# Nanobody substitutions at the surface of a bacterial acetyltransferase

The starting design is a nanobody that lies against a bacterial acetyltransferase with all three CDR loops in contact. Every structure and binding outcome here comes from computational prediction, and none is measured.

Target sequence: MKNNKDENYNYHEMKDYVFIGAYEGADCIGLAILTPVFNPCLFLYDLKVKCKMRGKGIGKQLIKASYQYAIANGYAGLYTVGQDNNLNACLFYLACGFEIGGLDTKIYENTKQSGKFDITFYMH

Starting nanobody: QVQLQESGGGLVQAGGSLRLSCAASGTNRPIREMGWYRQAPGKERELVASIDLLGITNYADSVKGRFTISRDNAKNTVYLQMNSLKPEDTAVYYCAVQLARAITDSDDFDYWGQGTQVTVSS

Backbone model:
Amino acid sequence: MKNNKDENYNYHEMKDYVFIGAYEGADCIGLAILTPVFNPCLFLYDLKVKCKMRGKGIGKQLIKASYQYAIANGYAGLYTVGQDNNLNACLFYLACGFEIGGLDTKIYENTKQSGKFDITFYMH
Amino acid sequence: QVQLQESGGGLVQAGGSLRLSCAASGTNRPIREMGWYRQAPGKERELVASIDLLGITNYADSVKGRFTISRDNAKNTVYLQMNSLKPEDTAVYYCAVQLARAITDSDDFDYWGQGTQVTVSS
Repeated sequence: MKNNKDENYNYHEMKDYVFIGAYEGADCIGLAILTPVFNPCLFLYDLKVKCKMRGKGIGKQLIKASYQYAIANGYAGLYTVGQDNNLNACLFYLACGFEIGGLDTKIYENTKQSGKFDITFYMH
Repeated sequence: QVQLQESGGGLVQAGGSLRLSCAASGTNRPIREMGWYRQAPGKERELVASIDLLGITNYADSVKGRFTISRDNAKNTVYLQMNSLKPEDTAVYYCAVQLARAITDSDDFDYWGQGTQVTVSS
């Protein structure tokens, strides 16, 4: 996949989204994107870490910073969604301190993703 | 359940224009990707254009420069402006959306519309 992060990374003016960057000097090495939704928690929309920087706890640091932002701005915490077939993401969320808050076994019924389900993760 | 409602298809002469619309409803979760696919009789469904929540677009080579995808995030609606239409553009056009997940290992779209016919006559 071409890394479009550098070009898309310049979308700091997109309304309804909060961008939290991790930096090594002036170099942005990771990014969390958050958005308010109809939920007391702030939604973790996207989480990216440069390939060469993965496995060094940067994603966990971004989650921690995102949670602190959410609490400071009056949200009840963070929430995000993992799909059951992405075990690594689900384990990462648990390792970061998310807890499973729900399971939707019907969300993809009568779609091309039939048989898959969503897991709702919350950090309060 | 997410519901997709397509509109704007029809019959048009070659060189003409059409604008397709697709409204997504039934979810309060952000939609990461919205797109248009098309399928002509006897052919595989193919990507025409897609656009993410940040406005980054992707186009099939066959439509580049003629088609423009856009979205209105407040309305959860995606549009396809089709200009300089050719008979080869004749197909059923399908709207598709992918719900946002922060970490994903798939580009698969979650929900698909019923399709709208576009017919381009010579």

Numbering runs sequentially along each chain and follows no antibody scheme.

In CDR3, the binder's Ala102 pairs its backbone with target Leu47, while Ile103 sits among target Leu47, Ala89, Phe92 and Tyr93. Binder Arg101, Asp110 and Tyr111 gather around Tyr108 in a target loop. In CDR1, Arg29 and Arg32 form salt bridges with target Asp118 and Asp46 respectively. Leu53 and Leu54 of CDR2 cover a patch that includes target Tyr17, Phe19 and Tyr45.

## CDR1 and the middle of CDR3

Introducing P30H + A102H lowers predicted affinity sharply. In the starting design, Pro30 rests on target Val37 and Phe43, and Ala102 fits against target Leu44 and Asp46. The variant has no reliably modelled position on the target. Histidine may be too bulky for the alanine's space, but either substitution could be responsible. The starting design remains the reference, meaning the best design so far, on which the next step is built.

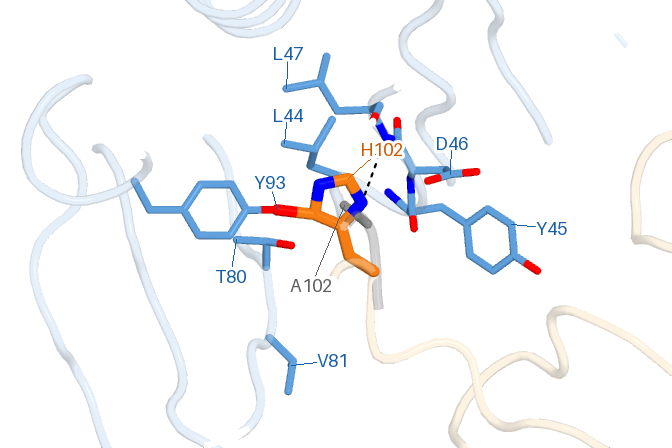
A102H beside target Leu44 to Leu47, with the old side chain in gray, the new one in orange and target residues in blue. Throughout, dashed lines are the polar contacts of just the one model drawn; only those that persist from model to model count as bonds in the text.

As modelled, Q98K + T104D is a gain for binding. Neither glutamine nor lysine at binder position 98 keeps a contact with the target, and position 104 only grazes target Asn86 before and after. The contacts do not explain the gain. Both substitutions enter the reference.

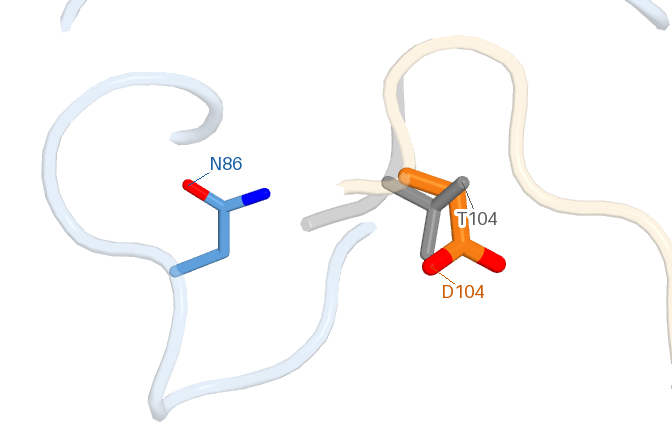
T104D next to target Asn86.

For R32D + D107T, the predicted verdict is a loss. Binder Arg32 has a salt bridge to target Asp46 and a hydrogen bond to the backbone of target Tyr45. Asp32 still lies against Tyr45 and hydrogen-bonds to it, but cannot form that bridge. Binder position 107 has no lasting contact in either form. Elsewhere, binder Leu54 and Leu99 gain packing, while Arg29 leaves target Phe43 and Ala102 loses its backbone bond to target Leu47. The lost interactions may outweigh the new ones, and the pair is dropped.

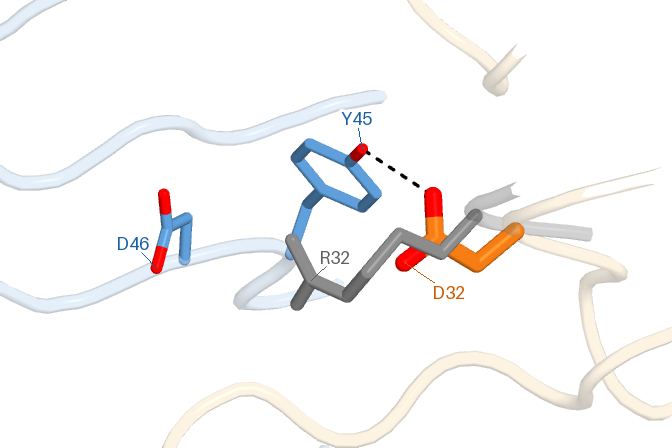
R32D with target Tyr45 and Asp46.

According to the prediction, P30V + R32D makes the binder better at holding the target. In the reference, Pro30 touches target Val37, Phe43 and Tyr45, and Val30 keeps only Phe43. Asp32 again gives up the salt bridge while holding Tyr45, and binder Arg29 again leaves Phe43. The backbone of binder Leu53 gains a hydrogen bond to target Tyr17, and Leu54 and Leu99 gain packing on target Tyr45 and Ile107 respectively.

Unlike in the previous step, the backbone bond from Ala102 to target Leu47 survives, which may help explain the difference. Since R32D appears in both a loss and a gain, it cannot take the credit alone. Both substitutions join Q98K + T104D in the reference.

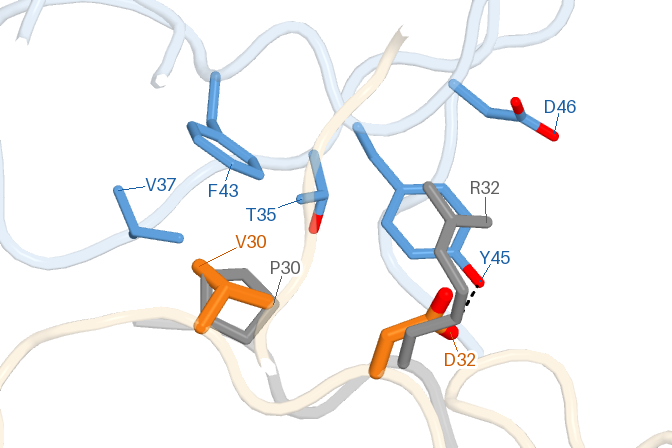
P30V + R32D with target Val37, Phe43, Tyr45 and Asp46.

## Around target Tyr45 and Ile107

D32I + Y111H seems to diminish predicted affinity greatly. Isoleucine has no side-chain group to replace the hydrogen bond from Asp32 to target Tyr45. Histidine offers a smaller, more polar ring where Tyr111 lies on target Tyr108 and Thr111 and bonds to the backbone of Ile107. Either change could matter, but the modelled complex is too uncertain to show new contacts. The reference stands.

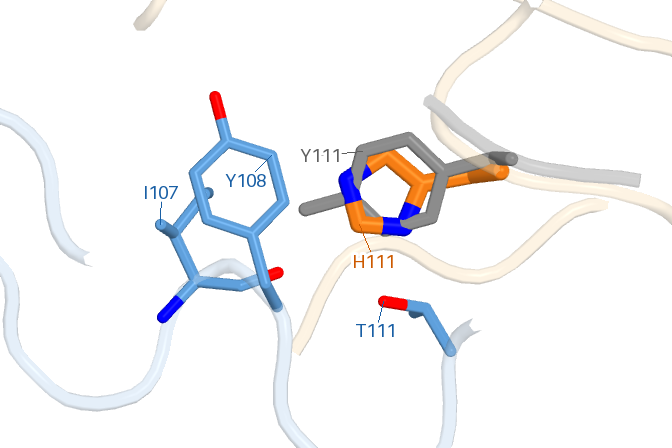
Y111H beside target Ile107, Tyr108 and Thr111.

Introducing R29K + L54I lowers computed affinity by a wide margin. Lys29 keeps the arginine's salt bridge to target Asp118 and adds one to the target's Asp104, while its packing moves from target Val81 to Asp104 and Ile107. Ile54 stays on target Tyr17 and Phe19 but trades Tyr45 for Ile33. Binder Asn73 also gains a hydrogen bond to Tyr17. These contacts do not readily explain so large a loss, so an extra salt bridge is no guarantee of improvement. Neither substitution is kept.

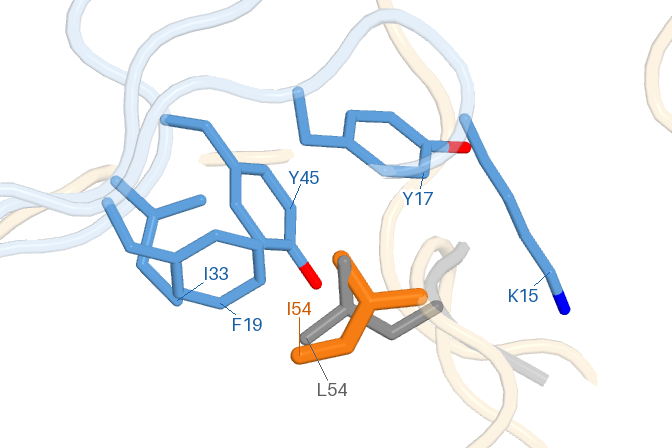
L54I among target Tyr17, Phe19, Ile33 and Tyr45.

## CDR3 against the target's helix, strands and loop

In the model, I103Y + D110E is a large loss for binding. Glu110 preserves the aspartate's contacts with target Tyr108 and Gln113. Tyr103 still touches target Ala89 and Tyr93, but loses the isoleucine's packing on Leu47 and Phe92 and its backbone hydrogen bonds to Asn86 and Tyr93. Next door, binder Ala102 leaves target Leu44 and Asp46 and gains a backbone bond to Val81. This suggests that the larger tyrosine fits poorly and displaces the loop, although the step does not isolate it. The reference is unchanged.

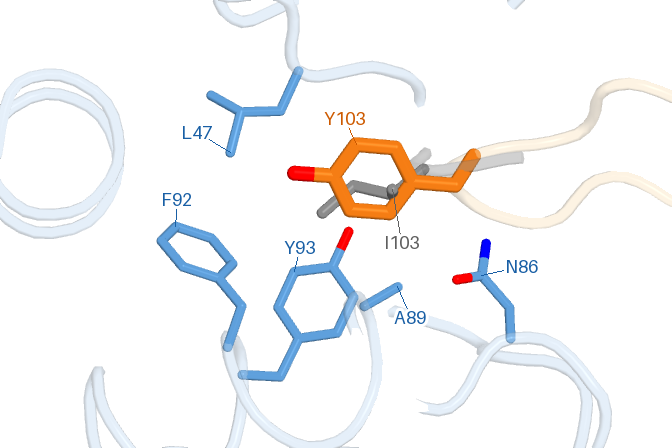
I103Y with target Leu47, Asn86, Ala89, Phe92 and Tyr93.

For R29Y + A102F, the computed verdict is a heavy loss. Tyrosine removes the charge that pairs Arg29 with target Asp118, and phenylalanine puts a large ring where Ala102 lies close to the target strand. No dependable arrangement of the complex emerges, so lost charge pairing and crowding are only plausible causes. The pair is set aside.

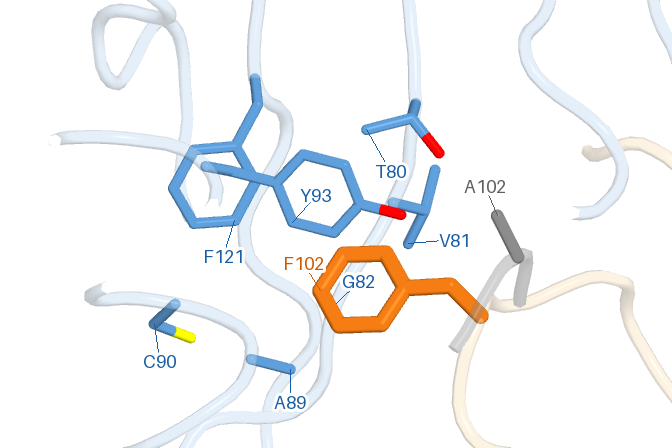
A102F with target residues including Thr80, Val81, Ala89 and Tyr93.

According to the prediction, D105Y + Y111K makes the binder worse at holding the target. Asp105 only brushes target Asn86, whereas Tyr105 lies against target Arg54. Lys111 retains the bond to the backbone of target Ile107 and the contact with Thr111, but no longer packs against Tyr108. Losing that contact between aromatic rings may cost more than Tyr105 adds. The reference stays.

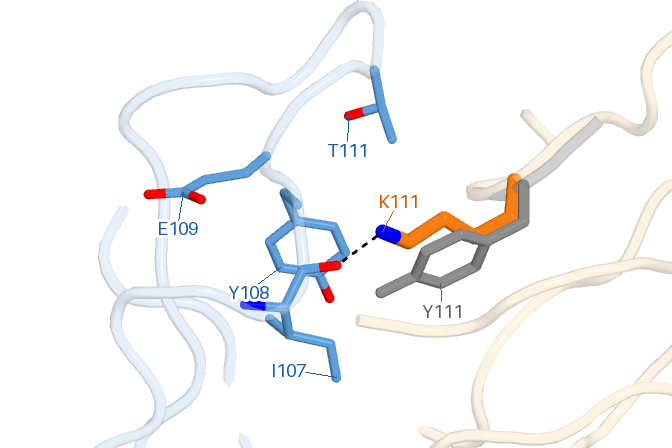
Y111K along target Ile107, Tyr108, Glu109 and Thr111.

D32A + A102M appears to diminish modelled affinity severely. Ala32 loses the aspartate's hydrogen bond and hardly reaches target Tyr45. Met102 contacts target Asp46, Leu47 and Tyr93, and its backbone pairs with Val81 in place of Leu47. Meanwhile, binder Ile103 loses target Leu47 and Phe92, and Tyr111 loses target Tyr108. The longer side chain probably pushes CDR3 out of place, which fits the results with histidine and phenylalanine here, though each comes with a second substitution. Neither change is carried forward.

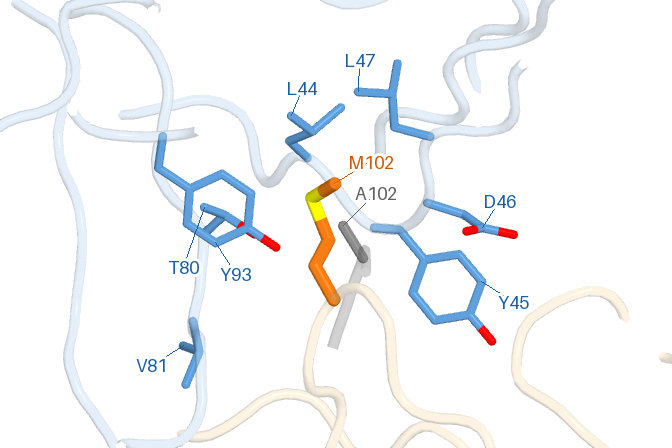
A102M among target Leu44 to Leu47, Val81 and Tyr93.

## Around target Val81, Gln83 and Asp118

Introducing D52N + R101N lowers expected affinity steeply. Binder position 52 makes only glancing contact with target Tyr45 in both forms. Arg101 lies along target Gln83 and hydrogen-bonds to Tyr108, while the shorter Asn101 merely skims Tyr45, Val81 and Gln83. Binder Leu53, Ala100 and Ile103 also lose packing. The arginine's missing reach is the likelier cause, and the pair is not adopted.

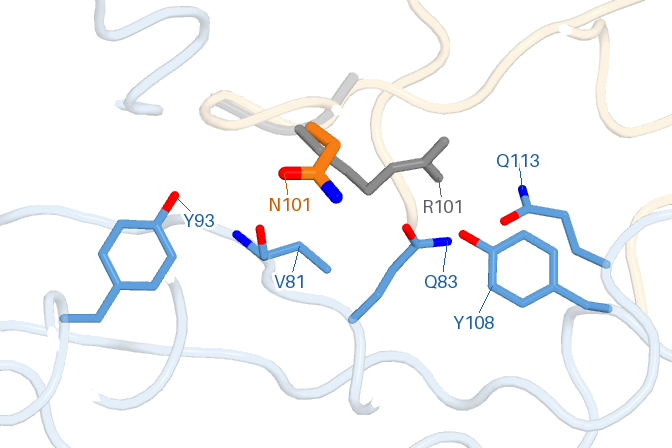
R101N with target residues including Val81, Gln83 and Tyr108.

As computed, R29N + A100P is a major loss for binding. Asparagine lacks the length and charge with which Arg29 meets target Val81 and Asp118. Ala100 sits on target Phe43 and Tyr45, and proline there could distort the CDR3 backbone. The variant cannot be placed with confidence, so both explanations are tentative. The reference holds.

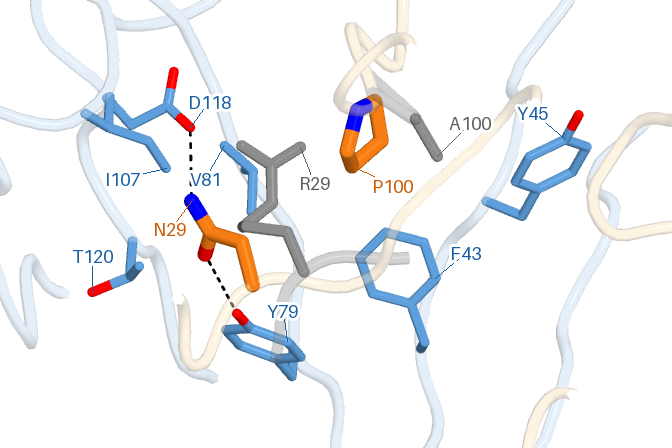
R29N + A100P with target residues including Phe43, Tyr45, Val81 and Asp118.

For R29G + R101W, the predicted verdict is a large loss. Glycine removes the side chain that bridges to target Asp118, and tryptophan puts a rigid ring system where the flexible Arg101 meets target Gln83 and Tyr108. Again there is no trustworthy model of the complex, and the two effects cannot be separated. Both arginines stay.

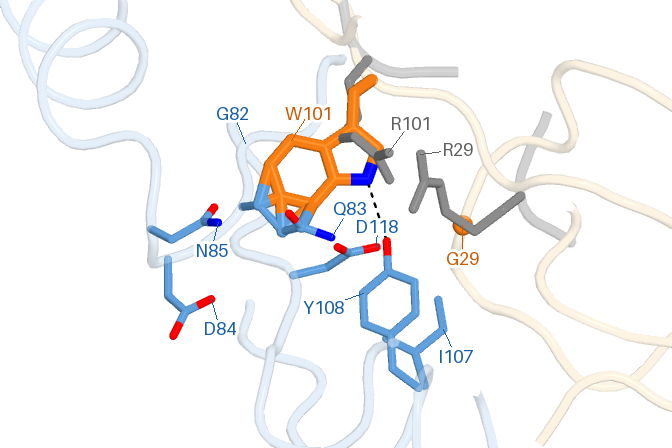
R29G + R101W with target residues including Gln83, Ile107, Tyr108 and Asp118.

## The loop around target Tyr108

According to the prediction, D105W + Y111N leaves the binder worse at holding the target. Trp105 turns a faint contact with target Asn86 into packing and a hydrogen bond. Asn111, however, gives up the tyrosine's contacts with target Ile107 and Tyr108 and only grazes Thr111. Binder Gln1 also loses its bond to the backbone of target Lys106. As with D105Y + Y111K, new contact at position 105 apparently fails to offset what is lost at 111. The pair is dropped.

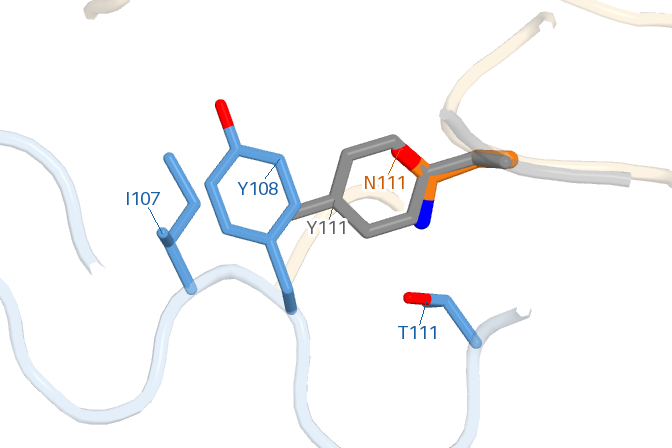
Y111N beside target Ile107, Tyr108 and Thr111.

D52H + D110Y seems to diminish predicted affinity. His52 loses the aspartate's light touch on target Tyr45. Asp110 rests on target Tyr108 and hydrogen-bonds to Gln113, while Tyr110 finds no stable partner. Binder Phe109 picks up contact with target Tyr108 and Thr111, but Gln1 and Ile103 lose their hydrogen bonds to target Lys106 and Asn86 respectively. The added packing probably does not make up for those polar contacts, and the reference is retained.

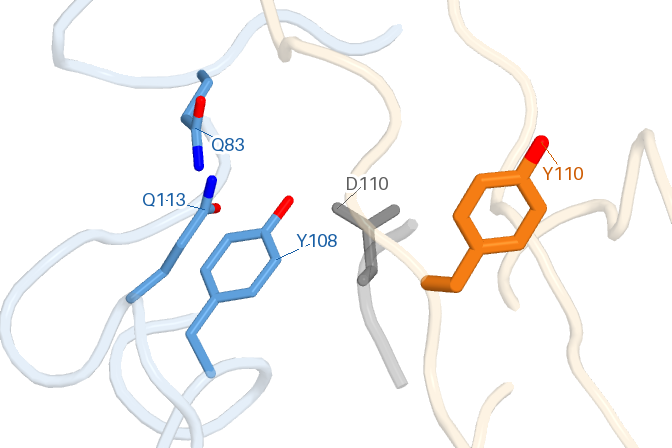
D110Y with target Gln83, Tyr108 and Gln113.

## The whole interface

The best design overall carries P30V + R32D + Q98K + T104D. It is predicted to bind far better than the starting design, with moderate confidence in the modelled interface.

Final nanobody: QVQLQESGGGLVQAGGSLRLSCAASGTNRVIDEMGWYRQAPGKERELVASIDLLGITNYADSVKGRFTISRDNAKNTVYLQMNSLKPEDTAVYYCAVKLARAIDDSDDFDYWGQGTQVTVSS

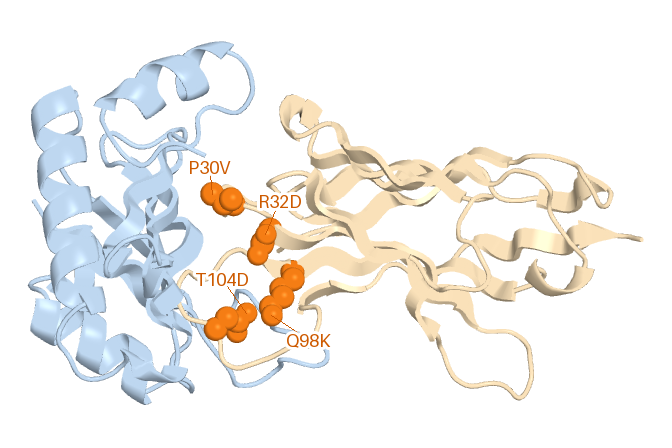
The final complex, with the target in pale blue, the binder in pale orange and the side chains that differ from the start as orange spheres.

Because substitutions come in pairs, preferences at single positions are inferences. The predictions favor a CDR3 with small residues at 100 and 102, close to the target strand from Phe43 to Leu47, and a branched aliphatic Ile103 between that strand and the helix. Around target Tyr108, they favor the long Arg101, the short acidic Asp110 and the aromatic Tyr111. Lys98 and Asp104 in the binder are favored together, for no reason evident in the contacts.

In CDR1, the predictions favor Arg29 facing target Asp118, and Val30 with Asp32 on target Phe43 and Tyr45. In that combination, the salt bridge to target Asp46 is dispensable. In CDR2, Leu53 and Leu54 supply hydrophobic cover for target Tyr17, Phe19 and Tyr45.

The predictions argue against adding bulk at binder positions 102 or 103, replacing Arg29 or Arg101, and giving up the contacts of Asp110 or Tyr111 for new ones elsewhere.